# Substitutions in a minibinder against a LuxR family protein

The surface this binder covers is mostly helical, with hydrophobic side chains scattered among polar and charged ones. It belongs to a regulatory LuxR family protein from Bacillaceae, and the sequence shown may be a single domain of it.

Target: MTVTATKFNKHQIYGILKNYHWMVKEIQRIDHYLSETDFRGAAQYGIEATLPKAQGVVGKALENEVIRRVNKSKRLQKYIEEVNFINERIPSITDEKEKVVLDCLLDGMSLTGISKHMGISRMQITTIRDDVVDKLARD

Starting minibinder, 63 residues: SEREAIEAAMNPRQRHLHRTVRGLIELNALLDEAARLGPGNVSPELRERIARVLRQLLELSAE

Computed backbone of the complex, before any changes:
Amino acid sequence: MTVTATKFNKHQIYGILKNYHWMVKEIQRIDHYLSETDFRGAAQYGIEATLPKAQGVVGKALENEVIRRVNKSKRLQKYIEEVNFINERIPSITDEKEKVVLDCLLDGMSLTGISKHMGISRMQITTIRDDVVDKLARD
Amino acid sequence: SEREAIEAAMNPRQRHLHRTVRGLIELNALLDEAARLGPGNVSPELRERIARVLRQLLELSAE
């Protein structure tokens, strides 16, 4: 049975917003890992250069580890799906205050931090966040 | 297109992240296909597609 993984309820969306910054850091850790080695050069000249006949043990092991992490990591796949869900729905948030609050949440700011940043009460920030969540759940 | 509309609503950092995420989604789908087929049954076309997506991701990560 195919799982329909693109729809999240409001409770899940609150969690996604809370964890978005952290999930992005996990996703970017894969990118950082890829850029720290000479793996980048080998991939640019084709995967056949990184496959059995052309590679030393170290290069092949690193490529296999990257593929293994991406292919087998259900947590990474979950983070990618959740981040993608939010990213696709950013255009649906057109109210200027809601856009600012959303951007702050995606940057990992606490509600208190957003309140100080915008000069708006924490209660108002909570209300704005709840409105954003309602809109994200509809689309 | 829908992709263009989504990216138009983003700042540069959001666009960069979105492109990375889309690339990872495609890479996962291609690797799942390769895993279903098995190492000896991966076509040259599938290998080339995987290499291309991986190269694109590496280029994005260098920025």

Everything said here about binding, structures and outcomes alike, comes from computational prediction rather than measurement. Each mutant is made from the best design so far, the incumbent, and compared with it. Target residues are labelled as such, and all others belong to the binder.

## Mutant 1

Q: Leu17 rests on target Tyr20 and Val24, while Arg22 hydrogen-bonds to target Asn84 and forms a salt bridge with target Glu88. What does L17N+R22Q do in helix 2?

A: The mutant is far superior by the score and becomes the incumbent. Asn17 hydrogen-bonds to target Tyr20 and still touches target Val24. Gln22 keeps the hydrogen bond without the salt bridge. Amides may suit this partly polar patch, though neither substitution can be credited alone.

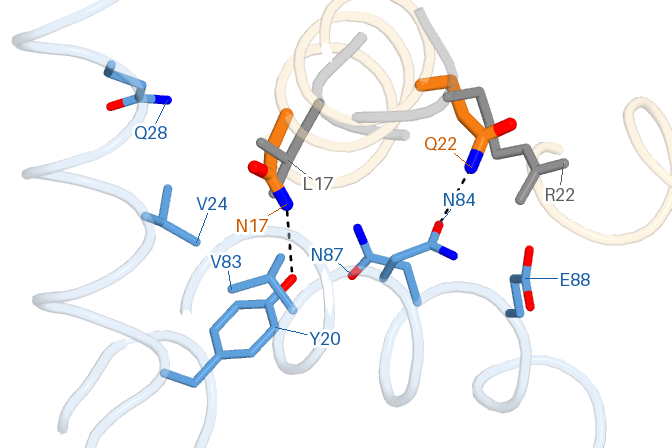
L17N+R22Q near target Tyr20, Val24 and Asn84, with old side chains gray, new ones orange and target residues blue. These views use one predicted model apiece and draw its polar contacts as dashes; the text counts only contacts that most of the models share.

## Mutant 2

Q: Ile6 touches target Glu88 and Pro91, Ala9 meets the same proline, and Ala34 meets target Tyr45. How does I6A+A9G+A34L fare?

A: It is inferior by the score. The binder shifts, Ala6 and Gly9 only graze the target, and Leu34 finds no lasting partner. Trimming helix 1 probably removes useful packing.

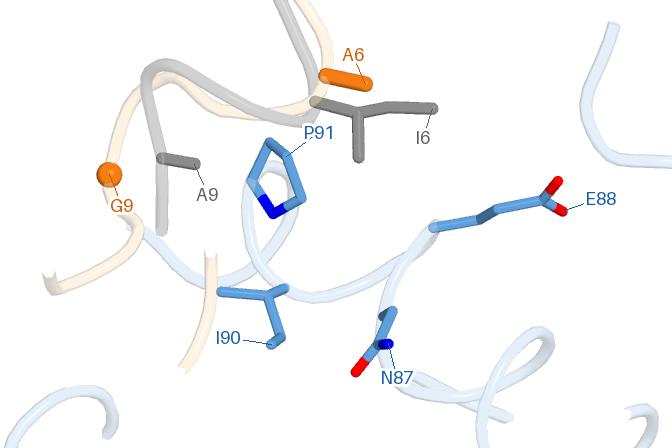
I6A+A9G beside target Glu88, Ile90 and Pro91.

## Mutant 3

Q: Leu31 lies against target Ile67, and Leu57 in helix 3 grazes target Asp31. What follows from L31D+L57F?

A: The score is essentially unchanged, so the incumbent stays. Binder Asp31 retains the packing and hydrogen-bonds to target Asn71, while Phe57 meets target Tyr33. Position 31 apparently does not require leucine.

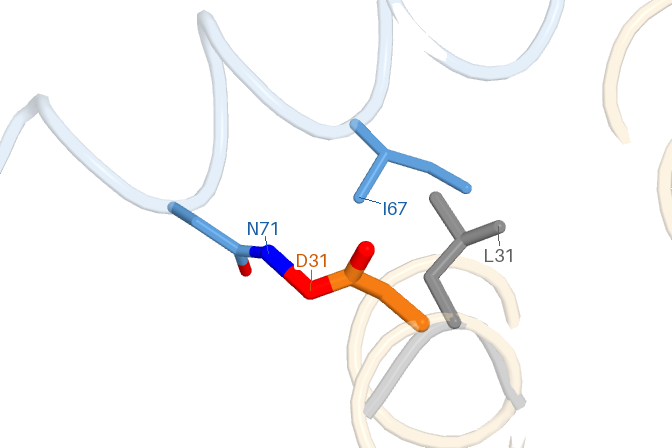
L31D beside target Ile67 and Asn71.

## Mutant 4

Q: Asn17 hydrogen-bonds to target Tyr20, and Leu24 covers target Ile80. What happens with N17L+L24S?

A: The result is far inferior by the score, with no reliable placement of the binder. Since the starting design docks with Leu17, losing the hydrophobic Leu24 plausibly contributes.

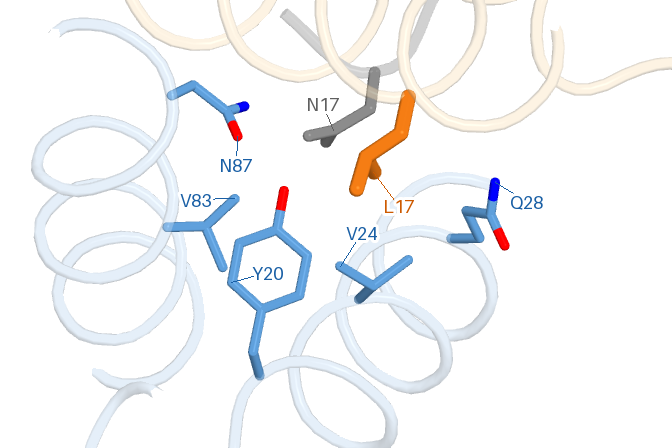
N17L near target Tyr20 and Val24.

## Mutant 5

Q: Loop residue Met10 lies on target Asn87 and Ile90, and Thr20 touches target Asp31. How does M10A+T20Q compare?

A: By the score it is far inferior, and its docking is uncertain. Alanine may lack the reach of methionine, or glutamine may fit poorly at position 20.

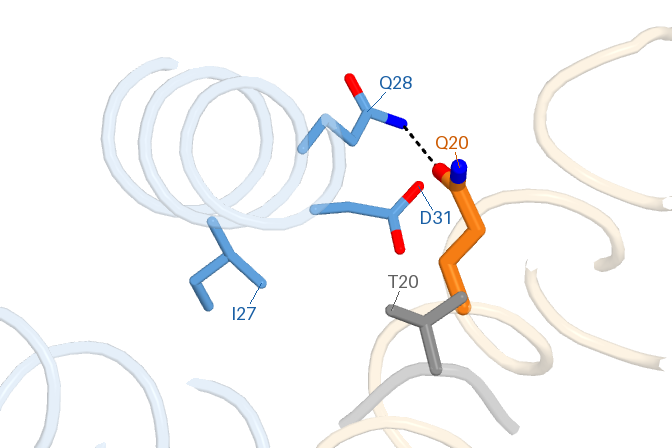
T20Q near target Ile27, Gln28 and Asp31.

## Mutant 6

Q: Ala9 contacts target Pro91, and Gln14, early in helix 2, hydrogen-bonds to target Asp103. What does A9G+Q14S bring?

A: This pair is far inferior by the score and yields no dependable complex. Serine is probably too short for that bond, and glycine may loosen helix 1.

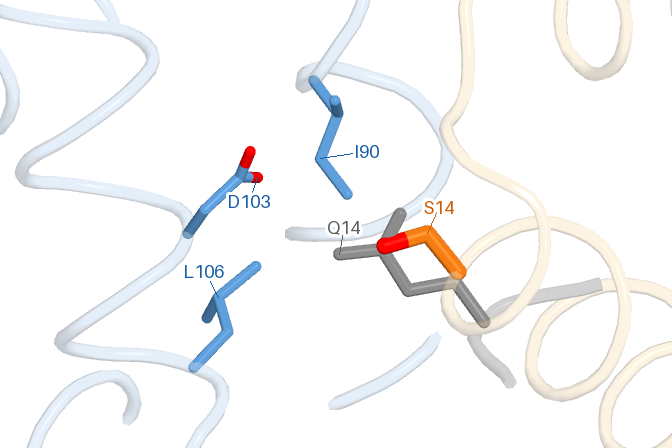
Q14S near target Ile90, Asp103 and Leu106.

## Mutant 7

Q: Ile25 sits against target Ile80 and Asn84, and loop residue Pro39 against target Gln44. Where does I25V+P39V rank?

A: It ranks as far inferior by the score. The binder moves, leaving Val25 on target Val3 and Val39 without a steady partner. Reduced bulk at position 25 or a floppier loop could be responsible.

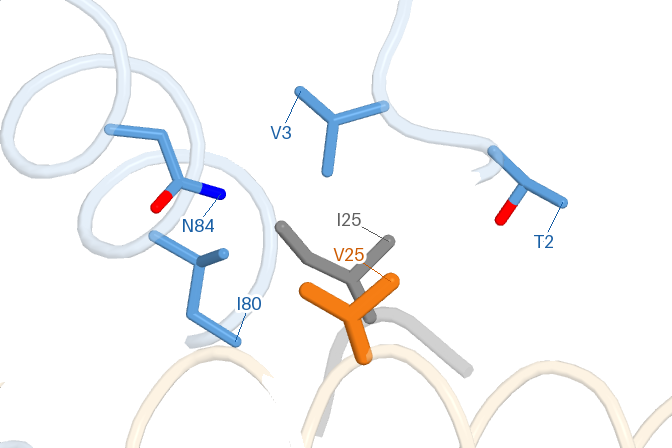
I25V with target Val3, Ile80 and Asn84.

## Mutant 8

Q: Ala5 skims target Pro91, while Gln14 bonds to target Asp103. What is the effect of A5I+Q14H?

A: The mutant is far inferior by the score. Ile5 remains peripheral, while His14 touches target Leu106 and hydrogen-bonds to target Asp107. Asn11 takes over the bond to target Asp103, but the new network seems a poor replacement for glutamine's.

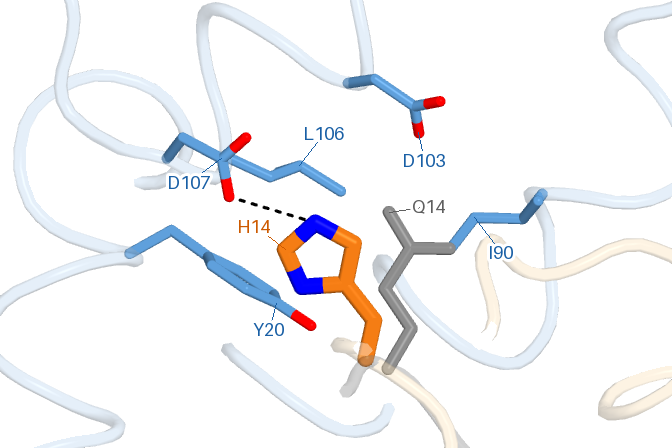
Q14H near target Asp103, Leu106 and Asp107.

## Mutant 9

Q: Val21, midway along helix 2, nestles against target Ile27 and Asn84, and Leu57 brushes target Asp31. What comes of V21Q+L57H?

A: It proves far inferior by the score, without a trustworthy docked structure. A longer, polar side chain may not fit where valine sits between target helices.

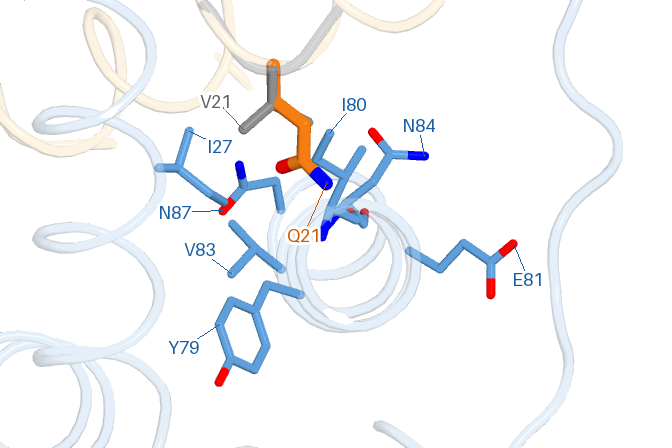
V21Q overlaid on the incumbent's pose, near target Ile27, Ile80 and Asn84.

## Mutant 10

Q: With Gln14 bonded to target Asp103 and Val21 against target Ile27 and Asn84, how does Q14A+V21Y perform?

A: By the score, the design is far inferior, and no clear binding arrangement emerges. Alanine cannot make the side-chain bond, and tyrosine probably crowds the interface.

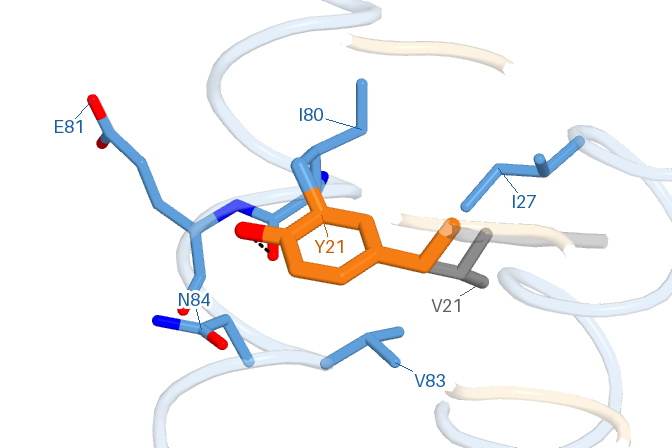
V21Y near target Ile27, Val83 and Asn84.

## Mutant 11

Q: His16 grazes target Gln28, Asn17 engages target Tyr20 and Val24, and Leu54 meets target Leu51. What about H16S+N17Y+L54F?

A: The combination is far inferior by the score and cannot be placed reliably. Either new aromatic ring might be too bulky, though the effects cannot be separated.

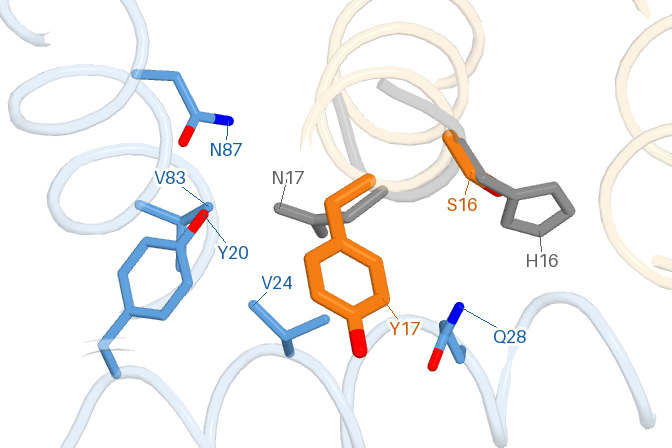
H16S+N17Y near target Tyr20, Val24 and Gln28.

## Mutant 12

Q: Thr20 contacts target Asp31, which Leu57 only brushes. How does T20K+L57K turn out?

A: It is far inferior by the score. Lys57 forms salt bridges with target Asp31 and Asp38, but Lys20 scarcely reaches target Gln28. The binder shifts, separating Val21 from target Asn84 and Leu31 from target Ile67. The lost packing seemingly outweighs the charge pairs.

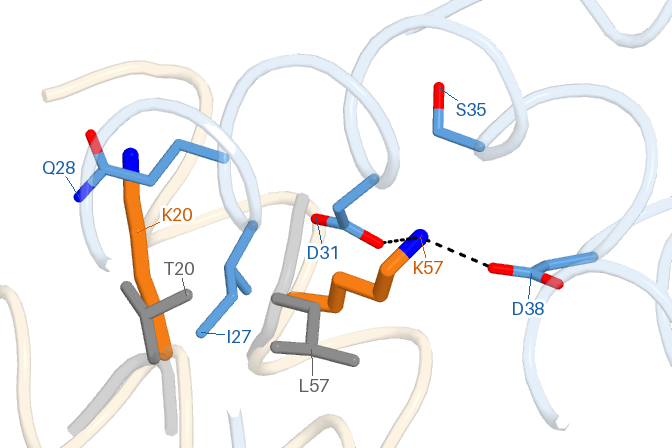
T20K+L57K with target Gln28, Asp31 and Asp38.

## Mutant 13

Q: Ala5 lightly touches target Pro91, and loop residue Val42 skims target Tyr45. What does A5R+V42A do?

A: Superior by the score, this mutant becomes the incumbent. Arg5 still only skims the proline and Ala42 has no persistent partner, so the contacts do not explain the gain.

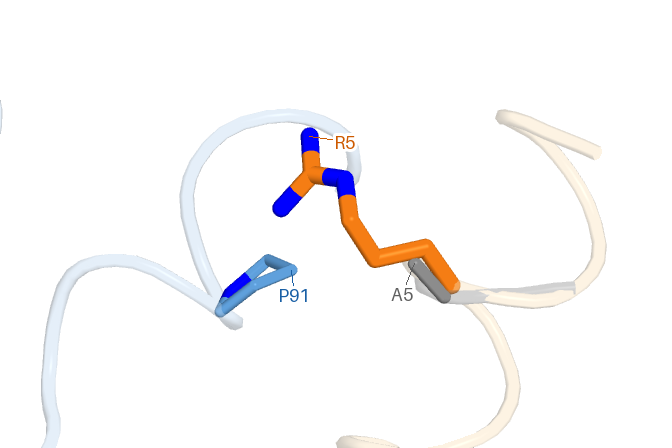
A5R beside target Pro91.

## Mutant 14

Q: Gln14 bonds to target Asp103, while Arg47 in helix 3 has no regular target contact. How does Q14M+R47L fare?

A: The result is far inferior by the score. Leu47 reaches target Gly59, but Met14 makes only glancing contacts and Met10 leaves target Ile90. Methionine has roughly glutamine's length, which suggests that the amide matters.

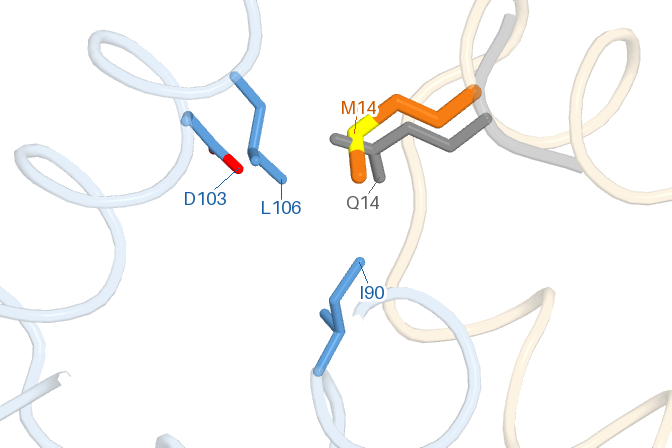
Q14M near target Ile90, Asp103 and Leu106.

## Mutant 15

Q: In this incumbent, Asn17 touches target Val24, Val21 meets target Ile27 and Asn84, and Pro39 lacks a steady partner. What follows from N17W+V21H+P39Y?

A: By the score it is far inferior, with the docking left unresolved. Rings at positions 17 and 21 likely keep helix 2 from seating.

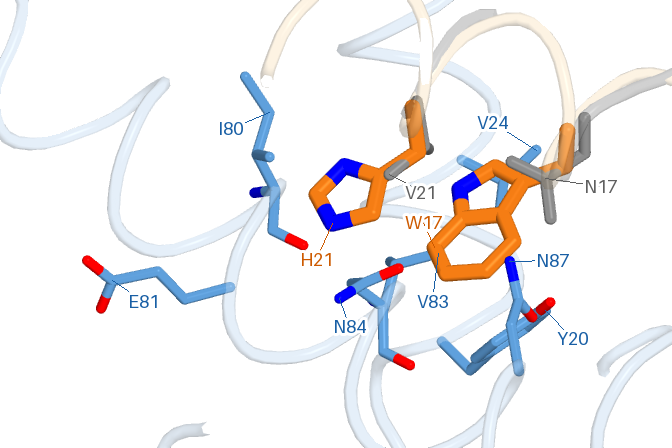
N17W+V21H overlaid on the incumbent's pose, near target Tyr20, Val24 and Asn84.

## Mutant 16

Q: Asn28 and Asp32 hydrogen-bond to target Gln77 and Asn71 respectively, and Leu58 lies on target Ser35 and Ala43. Where does N28L+D32L+L58E land?

A: It comes out far inferior by the score. In a shifted complex, Leu28 rests on target Gln77, Leu32 grazes target Met1, and Glu58 has no stable contact. Leucine cannot replace either hydrogen bond, which may account for the decline.

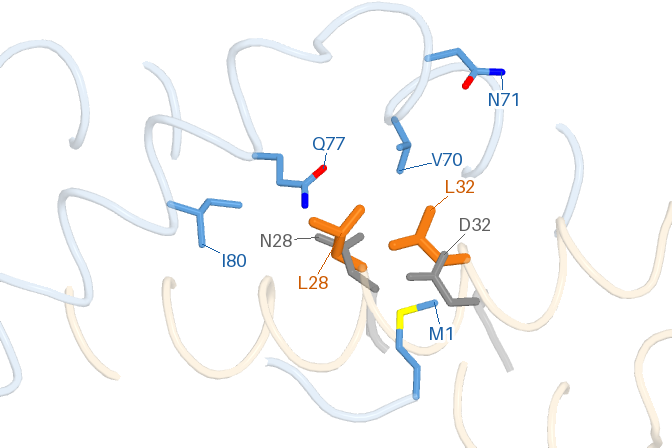
N28L+D32L with target Met1, Asn71 and Gln77.

## Mutant 17

Q: Leu31 touches target Ile67, Leu58 meets target Ser35 and Ala43, and Ser61 meets target Asp31. What happens with L31A+L58R+S61R?

A: The mutant is superior by the score and takes over as incumbent. The binder shifts, setting Ala31 on target Val66 and Val70, while Arg58 has no lasting contact. Arg61 forms a salt bridge with target Asp31, hydrogen-bonds to target Ser35 and touches target His32. These gains may outweigh repulsion from nearby target Arg69, though no substitution is tested alone.

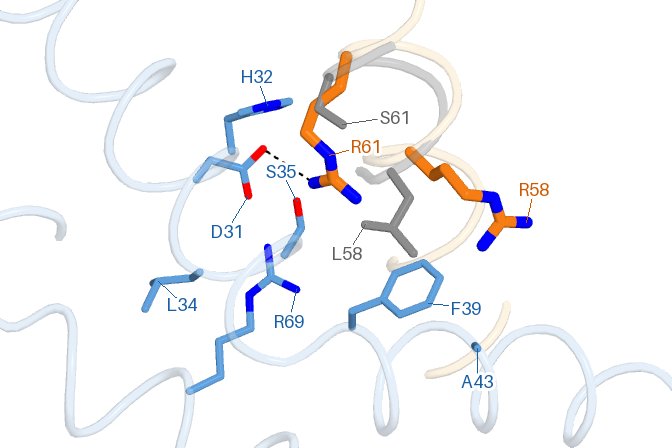
L58R+S61R near target Asp31, His32, Ser35 and Arg69.

## Mutant 18

Q: Val21 rests on target Asn84, and Leu27 on target Val66. How does V21N+L27F compare?

A: It is far inferior by the score. Asn21 hydrogen-bonds to the backbone of target Ile80, Phe27 meets target Arg69, and a shift pulls Asn17 and Ala31 from their partners. Added polarity or bulk probably unseats helix 2.

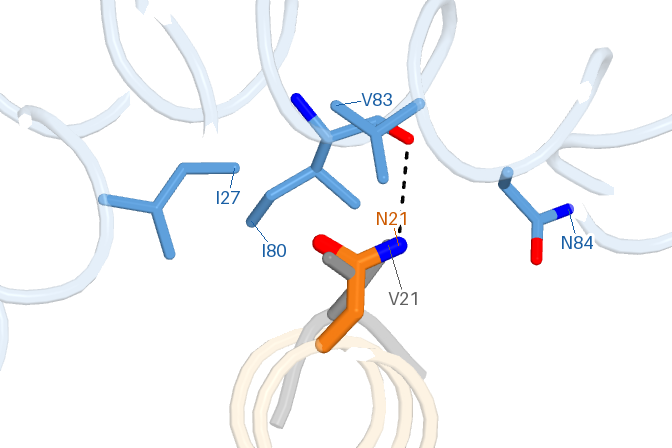
V21N near target Ile27, Ile80 and Asn84.

## What the predictions favor

The best design is mutant 17, carrying A5R+L17N+R22Q+L31A+V42A+L58R+S61R. It is far superior to the start by the score, and its interface is predicted with confidence.

Final sequence: SERERIEAAMNPRQRHNHRTVQGLIELNALADEAARLGPGNASPELRERIARVLRQLRELRAE

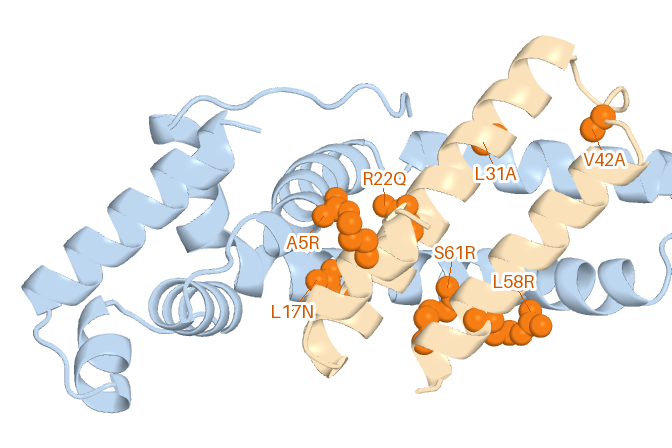
The final complex, with the target pale blue, the binder pale orange and side chains that differ from the start as orange spheres.

The predictions favor an interface carried by helix 2, although every preference is inferred from combined substitutions. Amides suit its polar sites: Gln14 for target Asp103, Asn17 for target Tyr20 and Gln22 for target Asn84. Beside them, compact Val21 and aliphatic Leu24 and Ile25 cover the patch around target Ile80 and Asn84.

On the flanks, the models favor hydrophobic Ile6, Ala9 and Met10 around target Ile90 and Pro91, and they accommodate a small residue at position 31 and an arginine at 61 facing target Asp31.

For predicted binding, avoid replacing Gln14, putting rings at 17 or 21, making 21 polar, or trimming the central hydrophobic side chains. A new salt bridge or hydrogen bond appears to be worth little when it costs helix 2 its fit.